The binder covered a patch of β-strands and adjoining loops on elongation factor P from Novosphingobium, using an N-terminal loop and two helices.

Target sequence: MLLLVAGVNPALAGPEGPAFTLRRGDYTCELPGHALTTAGIAQPQEDFTIRQGSIYSTSAGRGTYLATGDEIVMTTGPKKGEKYKRVSENYLRKLTRDGGESNLRCIRKVLNNNG

Starting binder sequence: QAALAEIDFSDEDEETLTQMAKDLQEMLRENQKKQAASGSGGSPAGRLLEAALRAQLRQIEERLRRRRRQ

In silico complex, binder last:
């Protein structure tokens, strides 16, 4: 009985664990600021929260998503059809309908201990 | 093969699950159209997305069957 191991370690919950799901948390989205500043221009209507079980939520409701490699697609719900590219663990770039990159970036907040 | 975390439908009612199934069917059609337009018989990424969408749809349909039996 090794440690309670608990063979249910989240990082190893399945062969495709965290590499194929977004990190849970609140993602706040923004457009680039003006050329002379780095501050983004908030777009709160684009914000969403990633929850357990491939669920995302917004103020307009909830839906499901898929992550395949570094591409994320909202598959149901208020953001159905919206796509993102994972630039890094906490940083997504929204894609256009045709798959190009838009100027919108969504960044996961890294400050609460609620996970 | 894409990782398909199981979806937690414990809070969803039948009407919401039905809409999610409709959404997934629309996504499948759009993905199939994009693959056909590429002209190469689809891409590995497009086939992976198709399989993942079908897996999500199956989970929702199974949940609908269970809810209708209760």
């Amino acid at each position: 009985m090794l440690l309670l191991v608990a063979g249910v370690n989240p990082a190893l919950a399945g062969p495709e664990g965290p590499a194929f799901t977004l990190r849970r948390g609140d993602y706040t989205c923004e457009l680039p600021g003006h050329a002379l500043t780095t501050a983004g221009i908030a777009q709160p209507q684009e914000d969403f929260t990633i929850r357990q079980g491939s669920i995302y939520s917004t103020s307009a409701g909830r839906g499901t998503y898929l992550a395949t490699g570094d591409e994320i697609v909202m598959t149901t719900g208020p953001k159905k059809g919206e796509k993102y590219k994972r630039v890094s663990e906490n940083y997504l770039r929204k894609l256009t309908r045709d798959g190009g990159e838009s100027n919108l970036r969504c960044i996961r907040k890294v400050l609460n201990n609620n996970g | 093969q894409a990782a398909l975390a199981e979806i937690d439908f414990s809070d969803e009612d039948e009407e919401t699950l039905t809409q999610m199934a409709k959404d997934l069917q629309e996504m499948l059609r759009e993905n199939q159209k994009k693959q056909a337009a590429s002209g190469s018989g689809g891409s590995p990424a497009g086939r992976l997305l198709e399989a993942a969408l079908r897996a999500q749809l199956r989970q929702i349909e199974e949940r609908l069957r269970r809810r209708r039996r209760q």

Along the strands, the target's I55 and T64 met the binder's loop, R62 formed a salt bridge with binder E12, and Y65 and L66 faced helix 2. The target loop carrying T75, T76 and K80 lay against helix 1. All structures and effects on binding described here were model predictions, which experiments might not reproduce. Each mutant was compared with the template, the best design up to that point, and replacements always refer to the binder.

## D8T

D8, in the binder's loop, only grazed the target's G53 and I55. Its replacement by threonine was predicted to be tolerated, and the template was unchanged. The binder shifted and T8 found no lasting contact, suggesting that the aspartate side chain had contributed little.

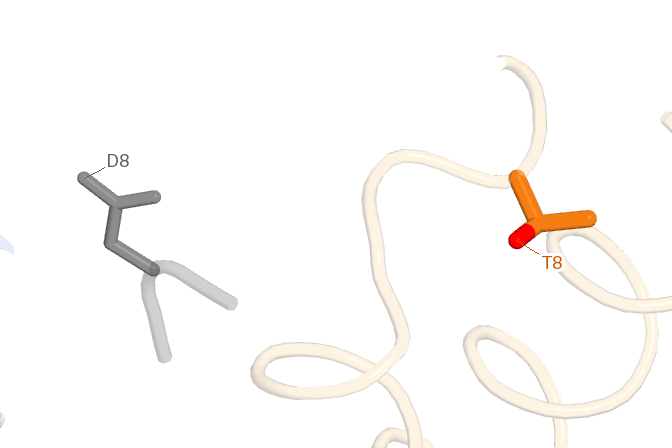
D8T with the old binder laid onto the new pose, the old side chain gray and the new orange; target residues, blue in these close-ups, are too distant to appear. The close-ups each come from a single predicted structure, whose polar contacts are dashed; some don't hold up in repeat predictions, and the text doesn't count them.

## Q1E

The first residue, Q1, had no stable contact with the target. With glutamate there, predicted affinity was essentially unchanged, and the template stayed. E1 was equally detached, so its charge probably had nothing to act on.

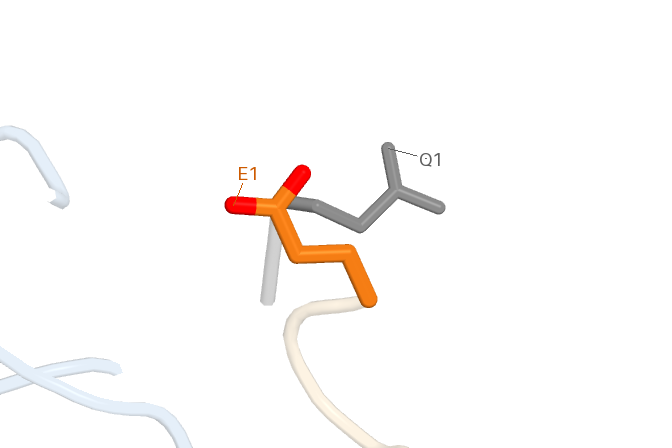
Q1E with the old binder laid onto the new pose and no target residue near enough to draw.

## I7V and M27F

Loop residue I7 rested on the target's I55 and T64, while M27 in helix 1 lay against the target's T75, K80 and G81. The double replacement was predicted to destabilize the complex and was discarded. In a shifted pose, V7 moved to target G53, binder F9 reached I55, and F27 added target V73 to the methionine's partners. Either the shorter valine or the rigid ring could have been responsible.

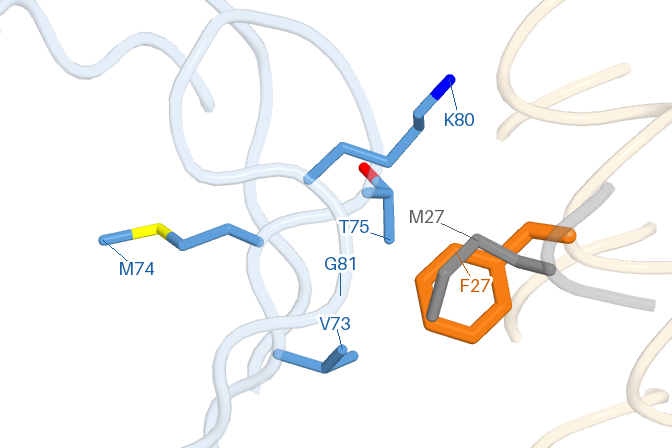
M27F beside target V73, M74, T75, K80 and G81.

## A2V and A5P

Both loop alanines made only glancing contact, A2 with target F20 and A5 with target T21 and S54. The modelled interface improved, and this mutant became the template. The pose shifted, with V2 settling against F20 and P5 against T21, while binder M27 exchanged target K80 and G81 for V73. Valine offers more nonpolar surface and proline restrains the backbone; either might have helped, but they were not tested separately.

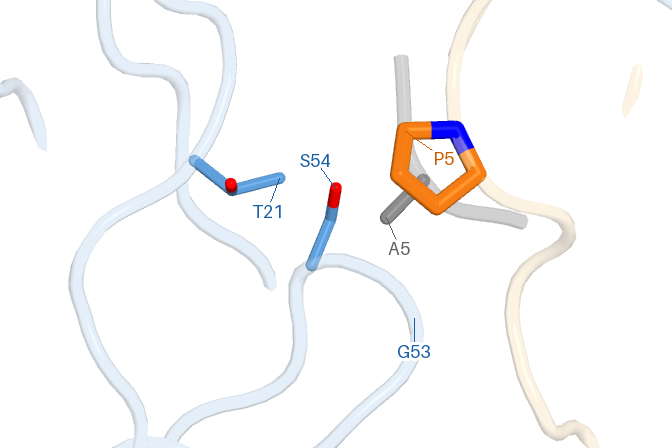
A5P near target T21, G53 and S54, with the old binder laid onto the new pose.

## D23E and E62D

D23 in helix 1 touched the target's T76 and formed a salt bridge with its K80; binder E62 in helix 2 had no regular partner. The pair of replacements was predicted to be neutral and was not retained. E23 stayed against T76 and K80 but traded the salt bridge for a hydrogen bond to the backbone of target G77, perhaps an even exchange. D62 remained unengaged.

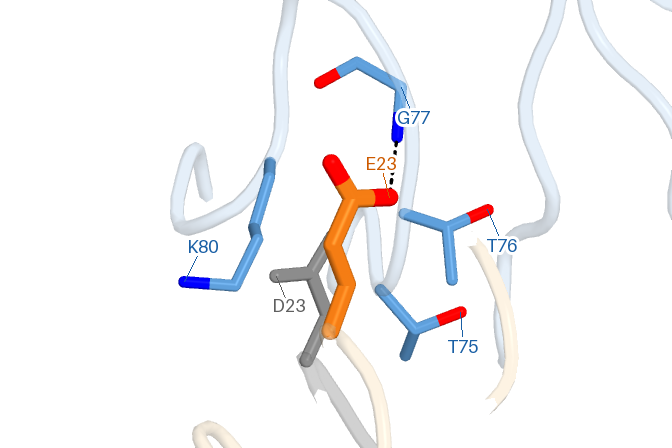
D23E with target T75, T76, G77 and K80.

## L48Q

L48 in helix 2 leaned on the target's T68. Glutamine brought neither a predicted gain nor a loss, so leucine stayed. Q48 held no persistent contact, and helix 1 rearranged its packing, with M20 reaching target G63 and L24 leaving target T75. The leucine's contact appeared dispensable.

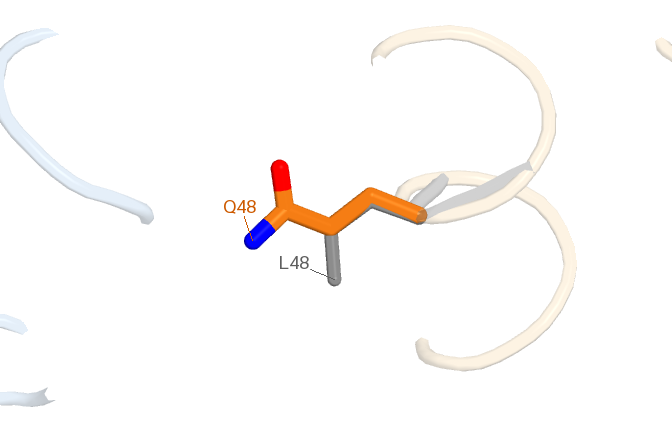
L48Q with the old binder laid onto the new pose and no target residue within drawing range.

## L4M

Loop residue L4 nestled against the target's F20 and L66. Methionine was predicted to be tolerated, without displacing the template. M4 kept both partners, consistent with a hydrophobic site that accepts nonpolar side chains of similar size.

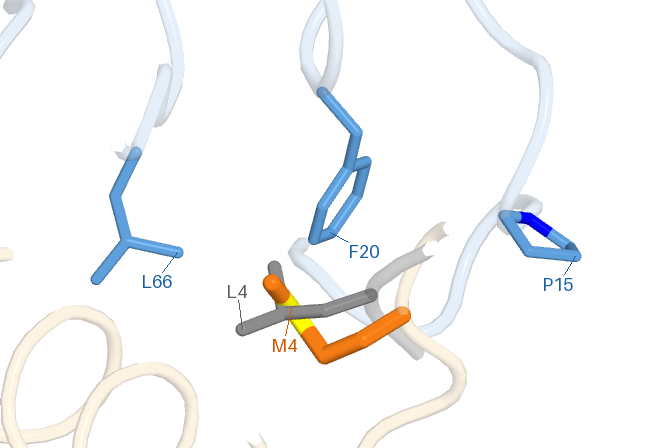
L4M among target P15, F20 and L66.

## E62F

Binder E62, without a lasting target contact, was next replaced by phenylalanine. Predicted affinity was lower, and the mutant was dropped. F62 gained no consistent partner either, so the contacts did not explain the loss. Since aspartate had been tolerated alongside D23E, this position may prefer an acidic or polar residue.

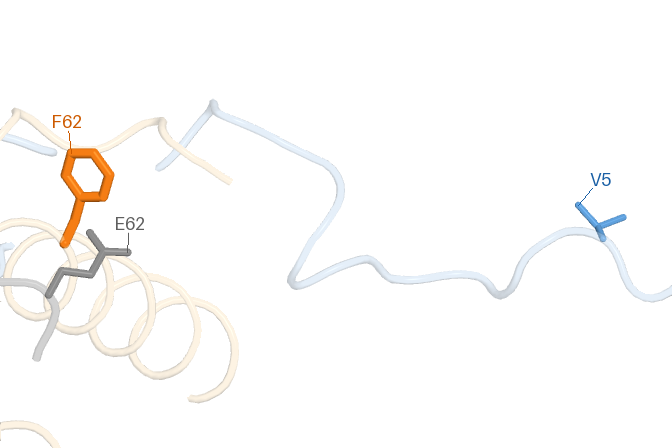
E62F with target V5.

## E6P

E6 in the loop just brushed the target's G53. Proline was predicted to stabilize the complex and was carried into the template. P6 touched G53 just as lightly, while binder M27 moved from target V73 back to K80. With no new contact at the site itself, a plausible explanation was that consecutive prolines stiffened the loop in a shape suited to binding.

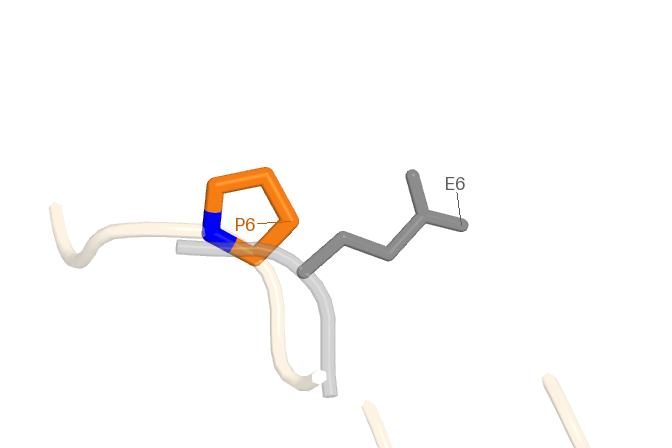
E6P, with no target residue close enough to show.

## Q56F

Q56 in helix 2 lay against the target's L66 and hydrogen-bonded to the Y65 backbone and to T75. Phenylalanine produced a large predicted loss and was rejected. The mutant could not be placed reliably on the target, so no new contacts could be assigned. The bulky ring cannot make glutamine's hydrogen bonds, a likely cause.

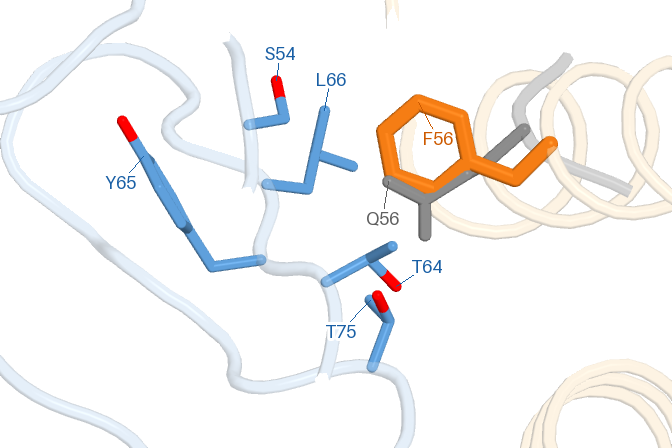
Q56F with target S54, T64, Y65, L66 and T75.

## F9Y

F9 in the loop had no sustained contact with the target. With tyrosine, the modelled interface deteriorated, and phenylalanine was kept. Y9 skimmed target T64, and binder I7 and M20 gained contacts with target S54 and T64, respectively. However, binder D8 lost a backbone-to-backbone hydrogen bond with target G53, suggesting that the added hydroxyl disturbed the loop's alignment.

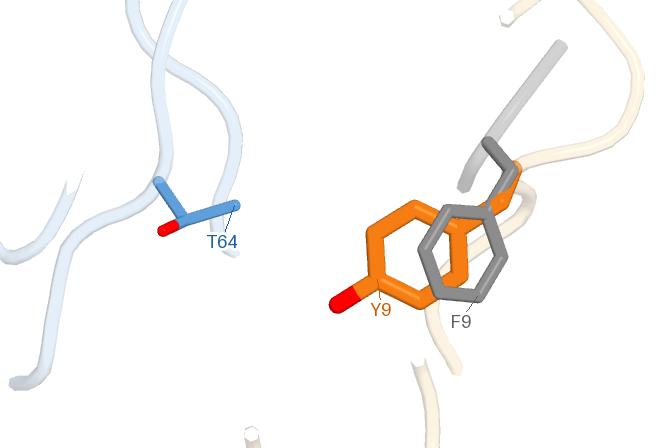
F9Y next to target T64.

## Q56S

Serine was substituted for Q56, the binder's link to target Y65, L66 and T75. This was predicted to be severely damaging, and the template stood. S56 made only marginal contact with L66 and neither hydrogen bond. Although polar, it was probably too short to reach glutamine's partners.

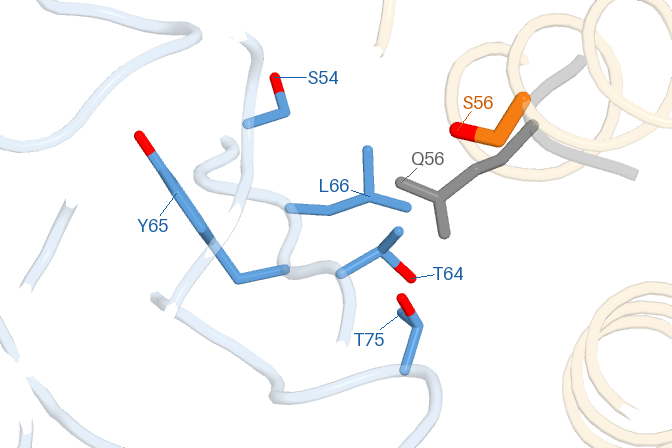
Q56S with target S54, T64, Y65, L66 and T75.

## Q56I

Isoleucine then replaced the same glutamine, with its hydrogen bonds to target Y65 and T75. Predicted affinity was far lower, and the mutant was set aside. I56 scarcely met T75, and binder L4 and L53 both lost target L66. New loop contacts with target A19 and T64 evidently did not offset the missing bonds and disrupted packing.

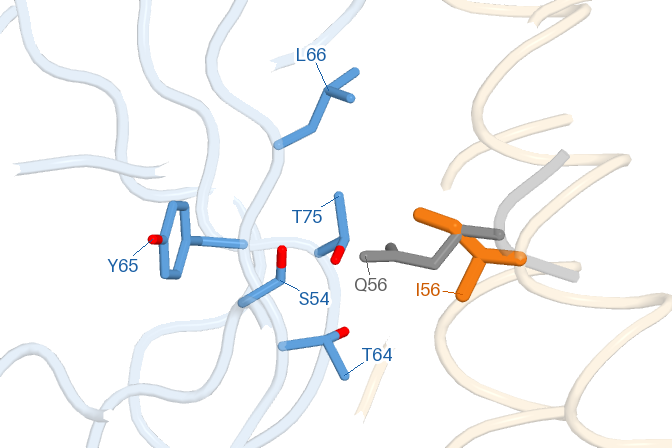
Q56I with target S54, T64, Y65, L66 and T75.

## L48R and L49W

In helix 2, L48 now contacted the target's P15 and T68, while L49 lay at the fringe of target L66 and V73. Together, the replacements were predicted to be damaging and were not adopted. R48 hydrogen-bonded to the P15 backbone, and W49 spread across target G14, P15, L66 and V73. These richer contacts did not account for the result, and neither replacement could be singled out.

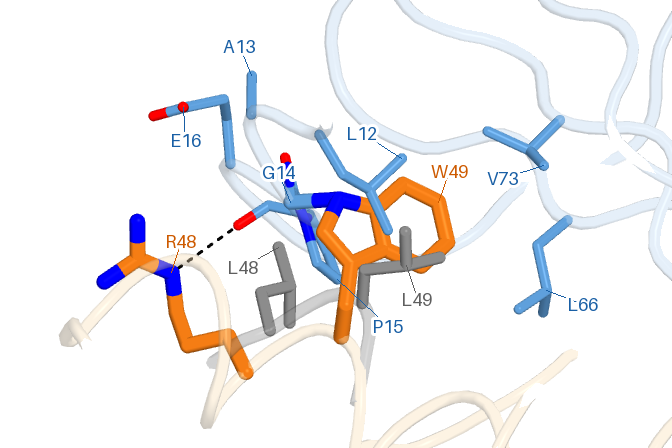
L48R and L49W with target L12, A13, G14, P15, E16, L66 and V73.

## L53E

L53 in helix 2 sat against the target's L66 and T75. Glutamate left predicted affinity about the same, and the template was retained. E53 kept L66 but not T75, while binder L49 gained target V73 and L24 lost target T76. Glutamate's methylene groups may have preserved enough nonpolar contact.

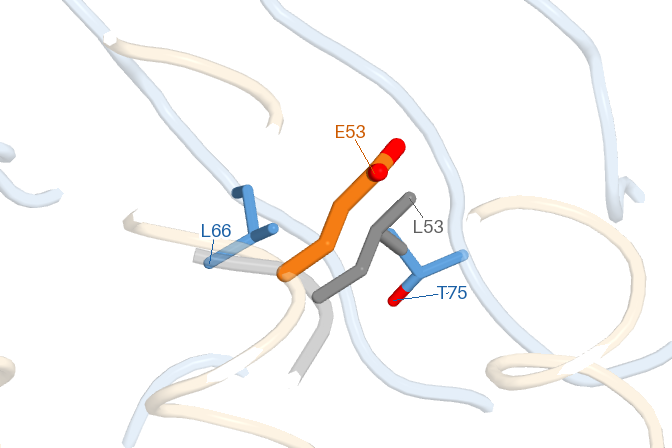
L53E beside target L66 and T75.

## A3W and Q56A

Loop residue A3 lightly touched the target's A11 and F20, and Q56 bridged target Y65 and T75 beside L66. The combination was predicted to destabilize the complex and was abandoned. W3 found no steady partner, A56 kept only L66, and binder P5 and A52 lost target T21 and L66, respectively. The missing hydrogen bonds fitted the other Q56 mutants, although the predicted loss was smaller here and tryptophan's share was unknown.

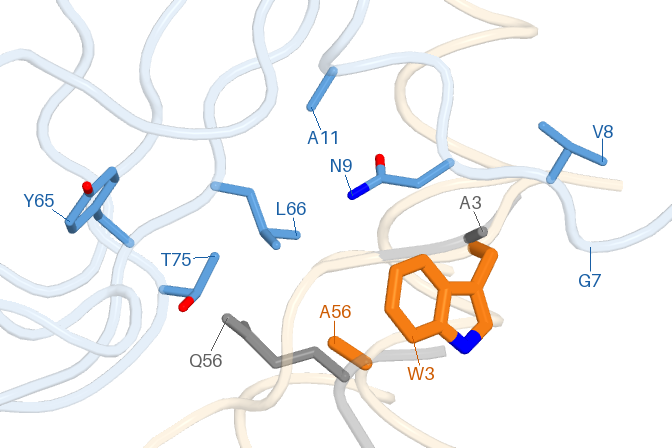
A3W and Q56A with target G7, V8, N9, A11, Y65, L66 and T75.

## A3E

A3, with its faint contacts to target A11 and F20, was also changed to glutamate alone. This was predicted to be advantageous, and the mutant became the template. E3 had no stable partner, but the backbone of binder D8 gained a hydrogen bond to target R62. The benefit may therefore have been indirect, through the way the loop settled.

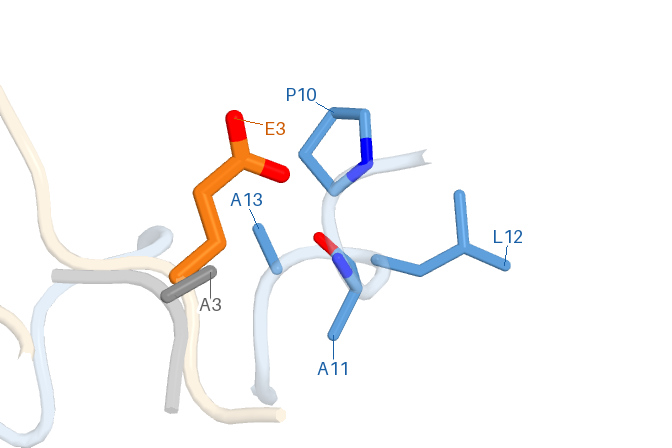
A3E near target P10, A11, L12 and A13.

## What the predictions favored

The best design combined A2V, A3E, A5P and E6P, all in the N-terminal loop, and its predicted affinity was far higher than that of the starting binder.

Final binder sequence: QVELPPIDFSDEDEETLTQMAKDLQEMLRENQKKQAASGSGGSPAGRLLEAALRAQLRQIEERLRRRRRQ

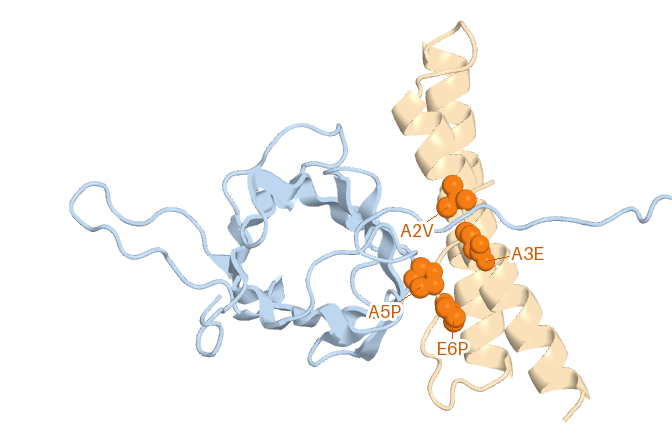
The final complex, with the target pale blue, the binder pale orange and side chains that differ from the start as orange spheres.

In this confidently modelled interface, the clearest preference was for glutamine at binder position 56, hydrogen-bonding to the target's Y65 backbone and T75. Around it, binder L4, A52 and L53 covered target L66, although methionine at 4 and glutamate at 53 were tolerated. Helix 1 presented nonpolar M20, L24 and M27 to target T76, T75 and V73, while acidic binder residues E12 and D23 paired with target R62 and K80.

In the loop, the predictions favored V2 and P5 together against target F20 and T21, glutamate at 3, proline at 6, and a D8 backbone able to bond with target G53 and R62. They argued against replacing Q56, against tyrosine at 9 or phenylalanine at 62, and against the pairs I7V with M27F and L48R with L49W, in which extra contacts from bulkier side chains came with a predicted loss.